# Changes to an antibody Fv against a VRR-NUC domain-containing protein

The target, a VRR-NUC domain-containing protein from Agathobacter rectalis: MQEKDIEKKLRIGIKGIGGLCLKWVSPGYTGVPDRMILLPGGIIRFAELKAPGKTERKRQIVVQRILRHMGFIVYNSVDSVDKVQHIVAECKEVIQHNE

The starting Fv, with heavy (H:) and light (L:) chains each numbered sequentially: VH: EVQLVESGGGLVQPGGSLRLSCAASEFPVKFYDMSWVRQAPGKGLEWVSVIDDSGNIHYADSVKGRFTISRDNSKNTLYLQMNSLRAEDTGVYYCARLESDLLEYWGQGTLVTVSS VL: DIQMTQSPSSLSASVGDRVTITCQASQDVEQFLNWYQQKPGKAPKLLIFDIKVLMTGVPSRFSASGSGTDFTFTISSLQPEDIATYYCHQAYDPRQTFGQGTRLEIK

Modelled complex:
């Protein structure tokens, strides 16, 4: 299954629970996760879909650590339908907990 | 309340084998990088092995070819198969979960003693 | 593998003393240098990551600095609960490595 198919399943799954899964592009700050997951209740999470090239992986890890230290949840290596389903279920649970 | 509980340590003769287990609670092991770290009595920490969430595996040079890391996702358990054991393999073996390559969650450890 | 060399191997100091531990990597590890604390009979605990960032809940008397291959870890005013062995650790390479440790005792 290709990255495009995994991205689509995540985006559709997050939309199905009332959220948005948006591409995050940050020209002035390299290494940000591929996706912002926006959930009802003002909750933001991040997802990294693609396996990085060797050069890019270290920068991505640094940014993930920064985001996690700030208190954000970052989903790494989202490369299977099983992991997408886990993420969507976890996000659904946090939405319901906050209602 | 991530929990990791190691088991399977014990006394074994040189050249013998042991299989260590690490039972995980509150998270599925298949989605996280998992590692073994050991500590010989009175000595420092030595990283042993890692399996990443994509299934890529790395070993320390001191154990490569003798140890095998694996996981059983249906039992939510990480394993370390240790073959051709040597006296220098004696120590406490910790299971750990990584966050962005940081060893953040550790088990209590299980003691392996390799002695005649 | 990347070799991590700590100094000293052991250290005895009084409550209130400033304690400094050094760590040298055999190659440039960029910012992927971390510090762990291990109290007797316990699993290690991550204190500081990426050279100088304190984990949540770590007291401000702990600090660290450095770059490239040379790093320092400091306790500004030693407390009795700081008795432990301290390890530097690199995560630059997937084959991670620790320093040999520095055992810290109170006089």
């Amino acid at each position: 299954m290709q990255e495009k198919d995994i991205e689509k399943k995540l985006r559709i799954g997050i939309k199905g629970i009332g959220g948005l899964c948006l591409k995050w592009v940050s020209p002035g700050y390299t290494g940000v996760p591929d996706r912002m997951i926006l959930l009802p209740g003002g909750i933001i999470r991040f997802a990294e879909l693609k396996a990085p090239g060797k050069t890019e992986r270290k920068r991505q890890i640094v940014v993930q650590r920064i985001l996690r230290h700030m208190g954000f949840i970052v989903y790494n290596s989202v490369d299977s339908v099983d992991k997408v389903q886990h993420i969507v279920a976890e996000c659904k649970e946090v939405i319901q907990h906050n209602e | 309340e991530v929990q990791l509980v190691e088991s399977g340590g014990g006394l074994v003769q040189p050249g013998g084998s042991l299989r260590l287990s690490c039972a995980a609670s509150e998270f599925p092991v298949k989605f996280y990088d998992m590692s073994w770290v050991r500590q010989a009595p009175g000595k420092g920490l030595e990283w042993v092995s890692v399996i990443d969430d994509s299934g890529n595996i790395h070993y320390a040079d001191s154990v490569k070819g003798r140890f095998t890391i694996s996981r059983d996702n249906s039992k939510n358990t990480l394993y370390l198969q240790m073959n051709s054991l040597r006296a220098e393999d004696t120590g406490v073996y910790y299971c750990a979960r990584l966050e962005s390559d940081l060893l953040e969650y550790w088990g209590q450890g299980t003691l392996v003693t390799v002695s005649s | 593998d990347i070799q991590m060399t700590q100094s000293p191997s052991s250290l005895s100091a009084s409550v209130g003393d400033r304690v400094t531990i050094t760590c040298q990597a055999s190659q440039d590890v960029e910012q992927f240098l971390n510090w762990y604390q291990q109290k007797p009979g316990k699993a290690p605990k991550l204190l500081i990551f990426d050279i100088k960032v304190l984990m949540t809940g770590v007291p401000s008397r702990f600090s660290a600095s450095g770059s490239g291959t040379d790093f320092t870890f400091t306790i500004s005013s030693l407390q009795p609960e700081d008795i432990a062995t301290y390890y530097c650790h690199q995560a630059y390479d997937p084959r991670q490595t620790f320093g040999q440790g520095t055992r810290l005792e109170i006089k």

All structures and outcomes here were computed, not measured.

## H:Phe31 to Asp

H:Phe31, in the first heavy-chain loop, rested against the target's Asp82, Lys83 and His86 (target residues carry no prefix). Versus the starting design, the Asp mutant was predicted to bind far worse. It could not be placed reliably on the target and was dropped. The change probably removed a broad packing surface while bringing a negative charge close to Asp82.

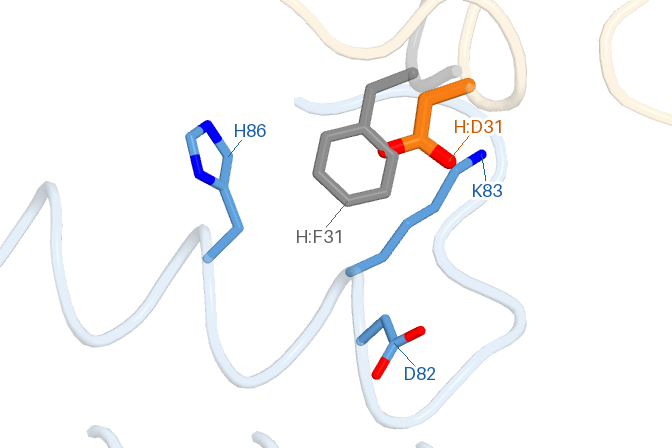
H:Phe31 to Asp beside Asp82, Lys83 and His86, with the old side chain gray, the new one orange and target residues blue. In every panel, a dashed line is a polar contact in that particular model; the text goes by what most predictions agree on, which may be fewer bonds.

## H:Tyr32 to Ser, H:Asp101 to Leu, L:Val53 to Ile and L:Tyr92 to Asp

H:Tyr32 had no lasting target contact, H:Asp101 formed a salt bridge with Arg57, and L:Val53 lay against His69. L:Tyr92 leaned on Lys58 and hydrogen-bonded to it through the backbone. Introduced into the starting design, these changes produced no net change in predicted binding and were not kept.

H:Leu101 traded the salt bridge for packing against Ile61, which H:Ser100 stopped touching. L:Asp92 made the opposite trade at Lys58, keeping the backbone bond. L:Ile53 still met His69, and H:Ser32 made no steady contact. Gains and losses may have cancelled.

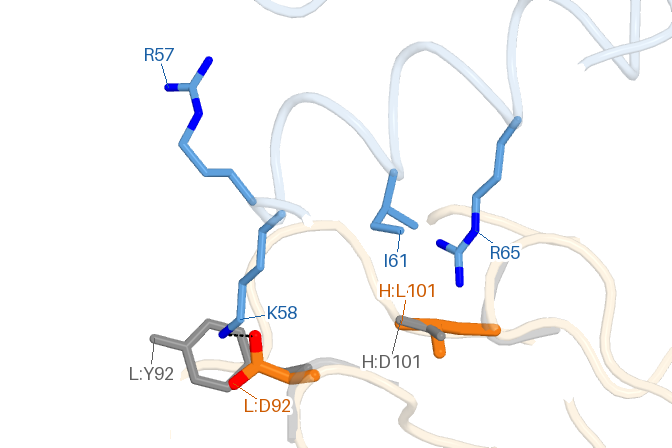
H:Asp101 to Leu and L:Tyr92 to Asp with Arg57, Lys58, Ile61 and Arg65.

## H:Asp53 to Asn

H:Asp53, in the second heavy-chain loop, hydrogen-bonded to Ser77 and formed a salt bridge with Lys83. Checked in silico, the change to Asn looked like an upgrade, and this mutant became the best design so far.

The amide kept the Ser77 bond but gave up the salt bridge. With Asp79 and Asp82 in the same part of the target, a neutral group may have suited the site better. A charge pair does not always repay the cost of shedding its water.

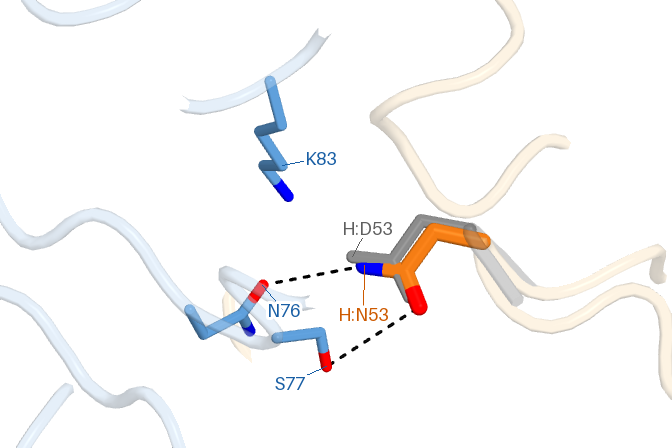
H:Asp53 to Asn with Asn76, Ser77 and Lys83.

## H:Asp101 to Glu and L:Ala91 to Asp

H:Asp101 paired with Arg57, while L:Ala91 only grazed Arg65. The predicted effect of these changes in the third loop of each chain was favorable, and both were carried forward.

The longer H:Glu101 kept the Arg57 salt bridge and reached Ile61, and L:Asp91 formed a new salt bridge with Arg65. Meanwhile, H:Ser100 lost its packing against Ile61, and L:Asp50 its packing against Arg65. An extra acid beside the arginine was a plausible source of the gain, but neither change was tested alone.

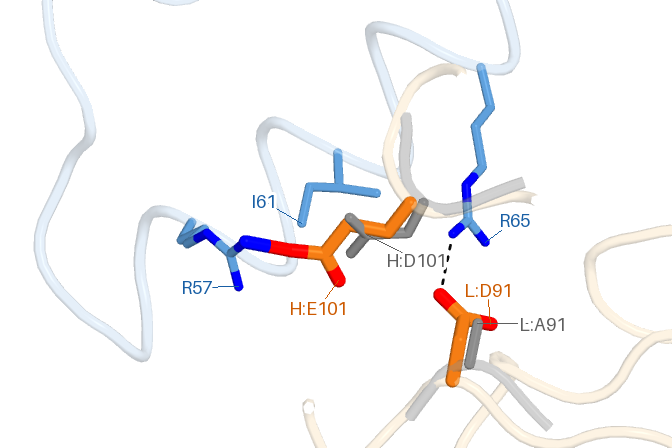
H:Asp101 to Glu and L:Ala91 to Asp with Arg57, Ile61 and Arg65.

## H:Phe31 to Ile, H:Glu101 to Lys, H:Leu102 to Phe and L:Asp91 to Lys

H:Phe31 covered Asp82, Lys83 and His86, with a backbone hydrogen bond to Lys83. H:Glu101 engaged Arg57 and Ile61, H:Leu102 lay against Arg65, and L:Asp91 paired with that arginine. Versus the best design so far, the mutant was predicted to bind far worse.

No dependable binding arrangement emerged, and it was discarded. Lysines facing arginines probably turned attraction into repulsion, though losing the H:Phe31 ring could also have contributed.

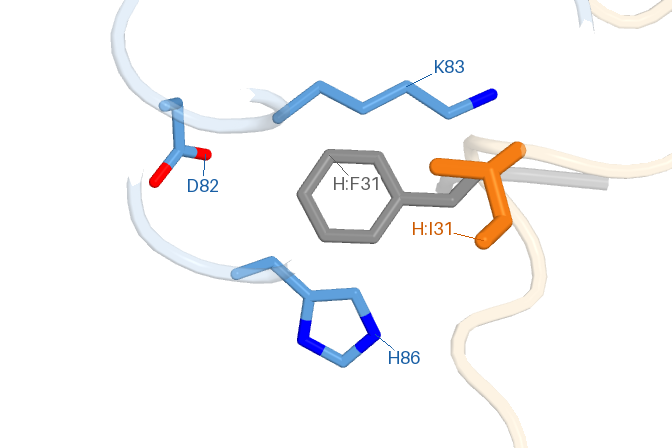
H:Phe31 to Ile, laid onto the earlier design's pose, with Asp82, Lys83 and His86.

## H:Lys30 to Arg, H:Ser54 to Gln, H:Leu102 to Lys and L:Phe49 to Met

H:Lys30 formed a salt bridge with Asp82, and H:Ser54 hydrogen-bonded to Asp79. H:Leu102 and the framework residue L:Phe49 both touched Arg65, the latter also meeting His69. Introduced into the best design so far, the changes produced a large predicted loss in binding and were dropped.

The complex was too uncertain to assign contacts. A positive charge in place of the leucine beside Arg65 was one suspect, but the others could not be cleared.

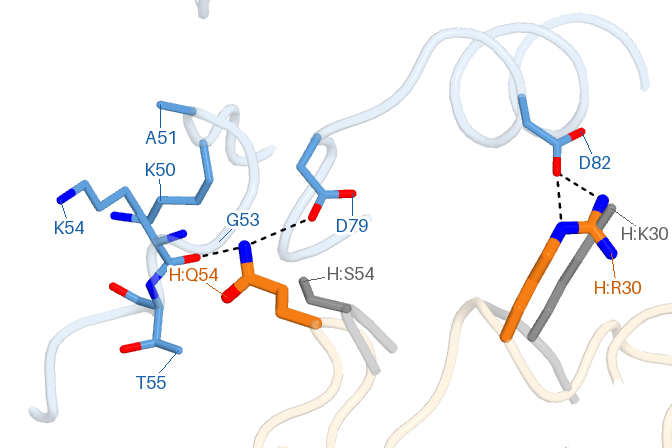
H:Ser54 to Gln and H:Lys30 to Arg with target residues including Asp79 and Asp82.

## L:Val53 to Ile

L:Val53, in the second light-chain loop, sat against His69. Checked in silico, Ile looked like a wash, so Val stayed. Ile touched the same histidine, suggesting that its extra carbon found little more to cover.

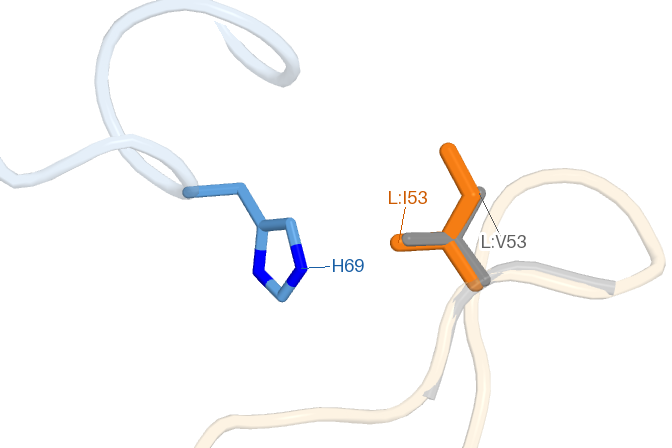
L:Val53 to Ile beside His69.

## H:Pro28 to Ile, H:Asp33 to Ser, L:Met55 to Lys and L:Pro94 to Thr

H:Pro28 rested on His86, and L:Met55 brushed His69. H:Asp33 and L:Pro94 had no consistent target partner. The predicted effect on binding was favorable, and the whole set entered the best design so far.

H:Ile28 only skimmed His86, L:Lys55 still brushed His69, and the other new residues made no steady contact. L:Phe32 picked up packing against Arg65. These contacts did not clearly explain the gain. Replacing prolines may have let the loops settle differently, but no single change could be credited.

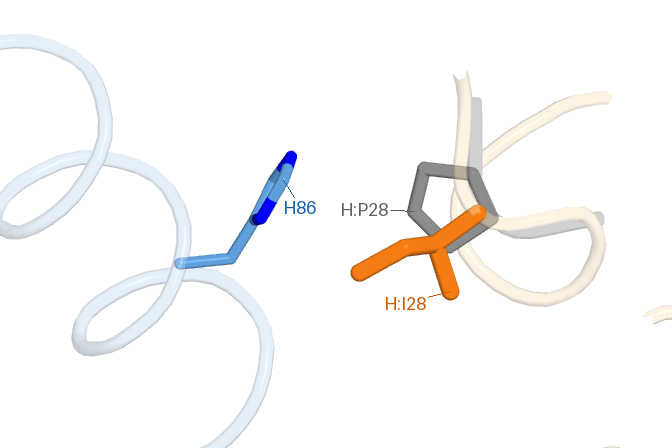
H:Pro28 to Ile beside His86.

## L:Tyr92 to Asp

L:Tyr92 lay along Lys58 and made a backbone hydrogen bond to it. Versus the best design so far, the Asp mutant was predicted to bind about equally well and was not adopted. The backbone bond survived, and a salt bridge replaced the ring's packing. Lysine offers both a carbon chain and a charged tip, and either seemed to serve.

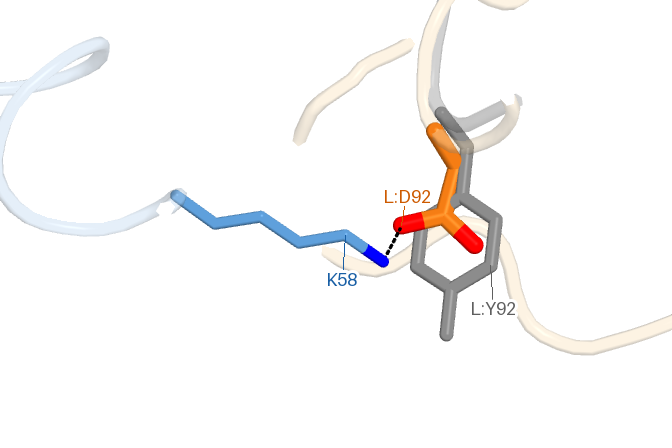
L:Tyr92 to Asp beside Lys58.

## H:Ile28 to Val and H:Glu99 to Pro

H:Ile28 made glancing contact with His86, and H:Glu99, in the third heavy-chain loop, formed a salt bridge with Arg68. Introduced into the best design so far, the pair produced a large loss in predicted binding and was dropped.

H:Val28 settled against His86, H:Pro99 against Arg68, and L:Thr56 gained a hydrogen bond to His69. These additions apparently did not compensate. Proline was the likelier cause, since it removed the charge pair and constrains the backbone, but it was not tested alone.

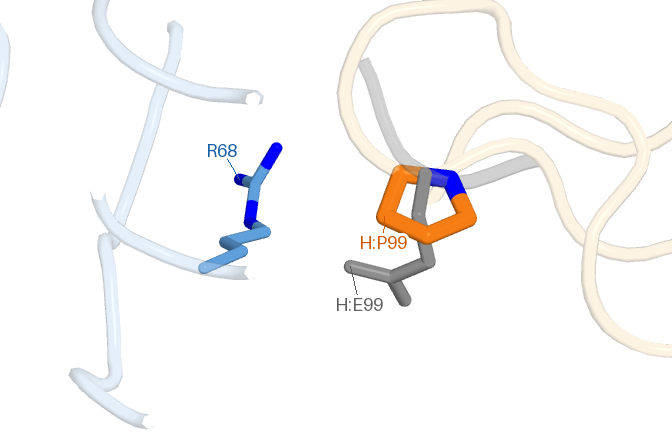
H:Glu99 to Pro beside Arg68.

## L:Val53 to Ile and L:Tyr92 to Asp

L:Val53 touched His69, while L:Tyr92 held Lys58 through its ring and backbone. Checked together in silico, the changes looked like a wash and were left out. Ile retained the His69 contact, and Asp kept the backbone bond while pairing with Lys58. Combining these individually neutral changes revealed no hidden benefit.

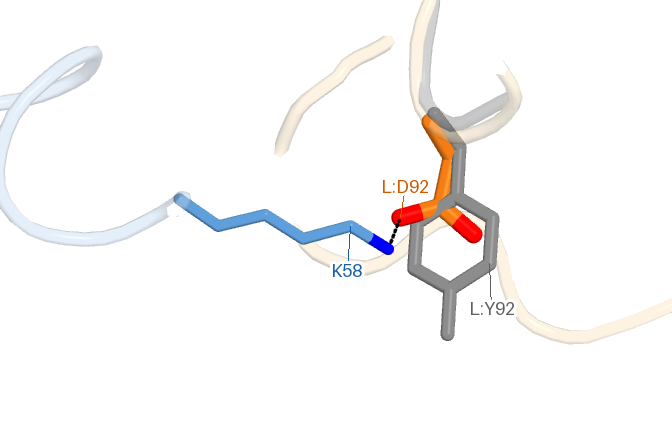
L:Tyr92 to Asp with Lys58.

## H:Phe31 to Ala

H:Phe31 still spanned Asp82, Lys83 and His86. The predicted effect of Ala was strongly unfavorable, so Phe stayed.

Ala made no lasting target contact, although H:Asn53 gained a hydrogen bond to the backbone of Asn76. Because Ala adds no charge, this result suggested that losing the ring's packing was itself costly, and that repulsion was not needed to explain the Asp mutant.

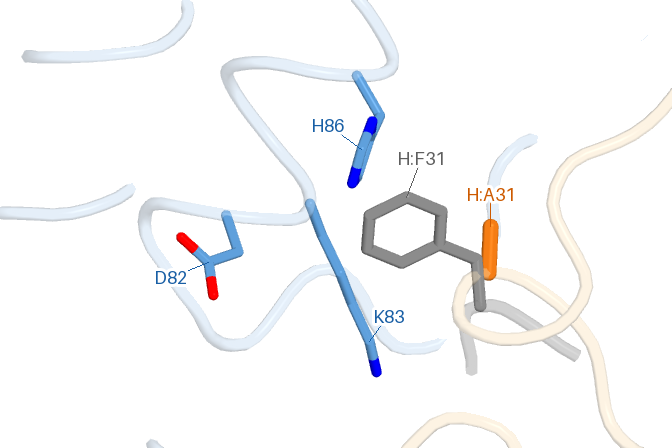
H:Phe31 to Ala with Asp82, Lys83 and His86.

## H:Asp52 to Ser and H:Leu103 to Ile

Neither H:Asp52 nor H:Leu103 touched the target consistently. Versus the best design so far, the mutant was predicted to bind about equally well and was not kept. The replacements made no steady contact either, which probably explained the lack of effect.

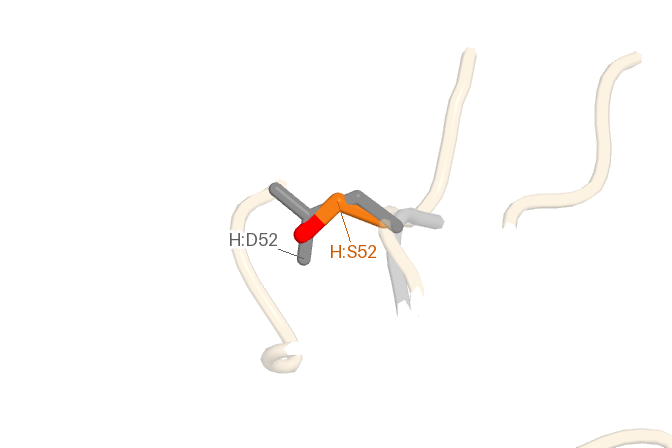
H:Asp52 to Ser, with no target residue close enough to draw.

## H:Phe31 to His, H:Ser100 to Thr, H:Glu104 to Tyr and L:Phe32 to Tyr

H:Phe31 covered Asp82, Lys83 and His86, and H:Ser100 hydrogen-bonded to Gln64 and, through the backbone, to Arg65. H:Glu104 had no steady partner, while L:Phe32 lay across Lys58, Val62 and Arg65. Introduced into the best design so far, the changes produced a large predicted loss and were discarded.

H:His31 hydrogen-bonded to Asp82 and still touched Lys83 and His86. H:Thr100 pressed against Gln64 and Arg65 and added a bond to Arg65, but lost the one to Gln64. L:Tyr32 bonded to the Lys58 backbone but left Arg65, and H:Tyr104 found no partner. L:Leu54 also lost its backbone bond to His69. The new polar contacts perhaps failed to repay the disturbed packing, though the blame could not be apportioned.

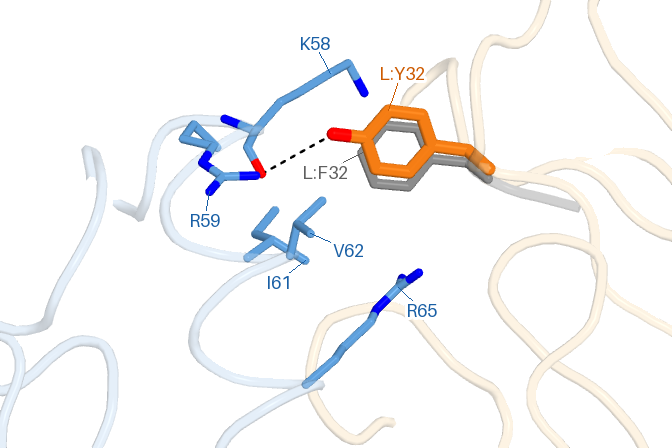
L:Phe32 to Tyr with Lys58, Arg59, Ile61, Val62 and Arg65.

## H:Glu99 to Arg, H:Ser100 to His, H:Leu102 to Arg and L:Phe32 to Ile

H:Glu99 paired with Arg68, H:Ser100 bonded to Gln64 and Arg65, and H:Leu102 rested on Arg65. L:Phe32 covered Lys58, Val62 and Arg65. Checked in silico, the mutant looked like a major downgrade and was dropped.

Its position on the target was unresolved. The added arginines probably repelled Arg65 and Arg68, and the bulkier histidine or missing phenyl ring may have compounded the problem.

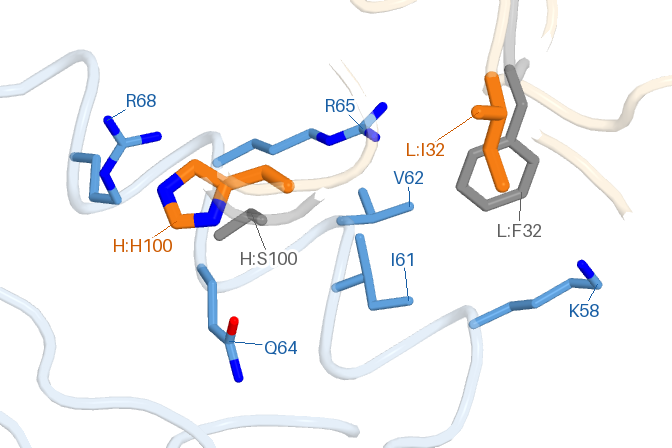
H:Ser100 to His and L:Phe32 to Ile, laid onto the earlier design's pose, with target residues including Lys58, Gln64, Arg65 and Arg68.

## H:Lys30 to Gln, H:Leu102 to Arg, L:Phe49 to Arg and L:Asp91 to Tyr

H:Lys30 paired with Asp82. H:Leu102, L:Phe49 and L:Asp91 surrounded Arg65, with L:Phe49 also touching His69. The predicted effect was strongly unfavorable, and nothing was carried forward.

No trustworthy complex was obtained. The changes removed salt-bridge partners and put positive charges where Arg65 had found nonpolar neighbors, a likely mismatch with this basic surface.

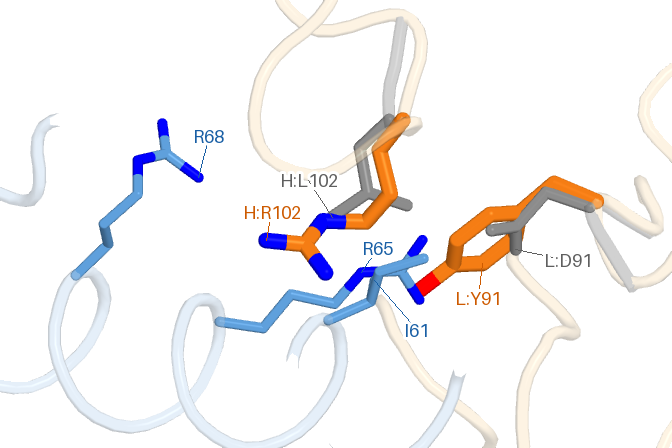
L:Asp91 to Tyr and H:Leu102 to Arg, laid onto the earlier design's pose, with Ile61, Arg65 and Arg68.

## L:Gln96 to Ser

L:Gln96, in the third light-chain loop, had no lasting target contact. Versus the best design so far, Ser was predicted to bind about equally well, so Gln stayed. Ser found no partner either, suggesting that this side chain contributed little directly.

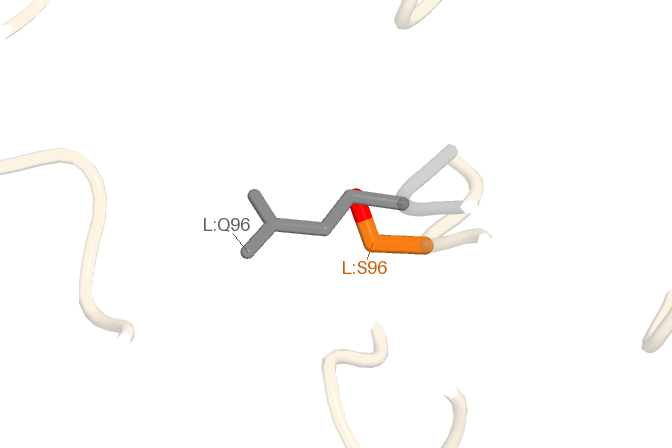
L:Gln96 to Ser, with no target residue near enough to draw.

## L:Glu30 to Asp

L:Glu30, in the first light-chain loop, just reached Lys58. Introduced into the best design so far, Asp produced no net change in predicted binding and was not retained. The shorter acid lost that faint contact, which had probably been worth little.

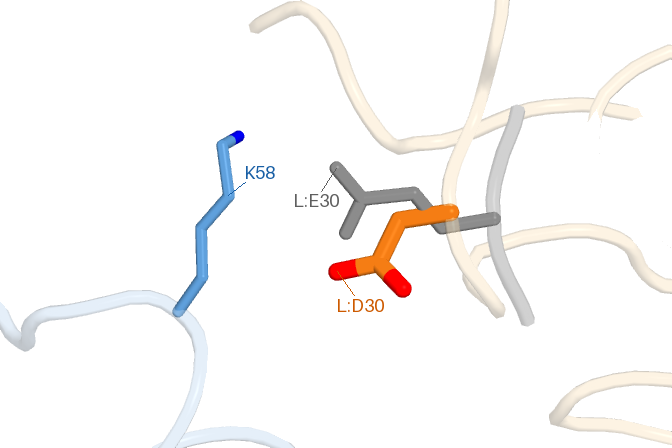
L:Glu30 to Asp near Lys58.

## The overall best design

The best design combined H:Pro28 to Ile, H:Asp33 to Ser, H:Asp53 to Asn, H:Asp101 to Glu, L:Met55 to Lys, L:Ala91 to Asp and L:Pro94 to Thr. It was predicted to bind far better than the start, with a confidently modelled interface.

Its sequence: VH: EVQLVESGGGLVQPGGSLRLSCAASEFIVKFYSMSWVRQAPGKGLEWVSVIDNSGNIHYADSVKGRFTISRDNSKNTLYLQMNSLRAEDTGVYYCARLESELLEYWGQGTLVTVSS VL: DIQMTQSPSSLSASVGDRVTITCQASQDVEQFLNWYQQKPGKAPKLLIFDIKVLKTGVPSRFSASGSGTDFTFTISSLQPEDIATYYCHQDYDTRQTFGQGTRLEIK

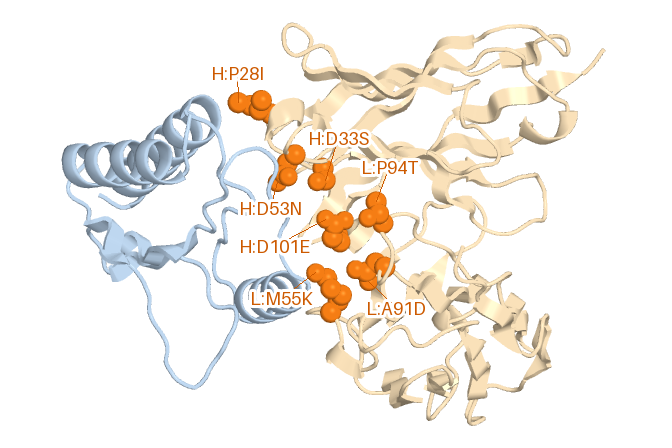
The final complex, with the target pale blue, the binder pale orange and side chains that differ from the start as orange spheres.

## What this target wants from a binder

Along the basic helical face from Lys58 to His69, the predictions favored acids combined with nonpolar packing. Arg65 was the hub, pairing with L:Asp50 and L:Asp91 while H:Leu102, L:Phe32 and L:Phe49 enclosed it. H:Glu99 paired with Arg68, and the small H:Ser100 bonded to Gln64 and Arg65. At the edges, Val or Ile served at L:53, and Tyr or Asp at L:92. H:Glu101's contacts did not persist in the final model, so its role was less certain.

Around Ser77 to His86, the predictions favored Phe at H:31 and neutral Asn over Asp at H:53. H:Lys30 supplied a positive partner for Asp82, and H:Ser54 a hydrogen bond to Asp79.

The predictions argued most directly against replacing H:Phe31 with a small or acidic residue. They also disfavored positive charges facing Arg65 or Arg68 and loss of the acid at H:99, although that evidence came only from mutants carrying several changes.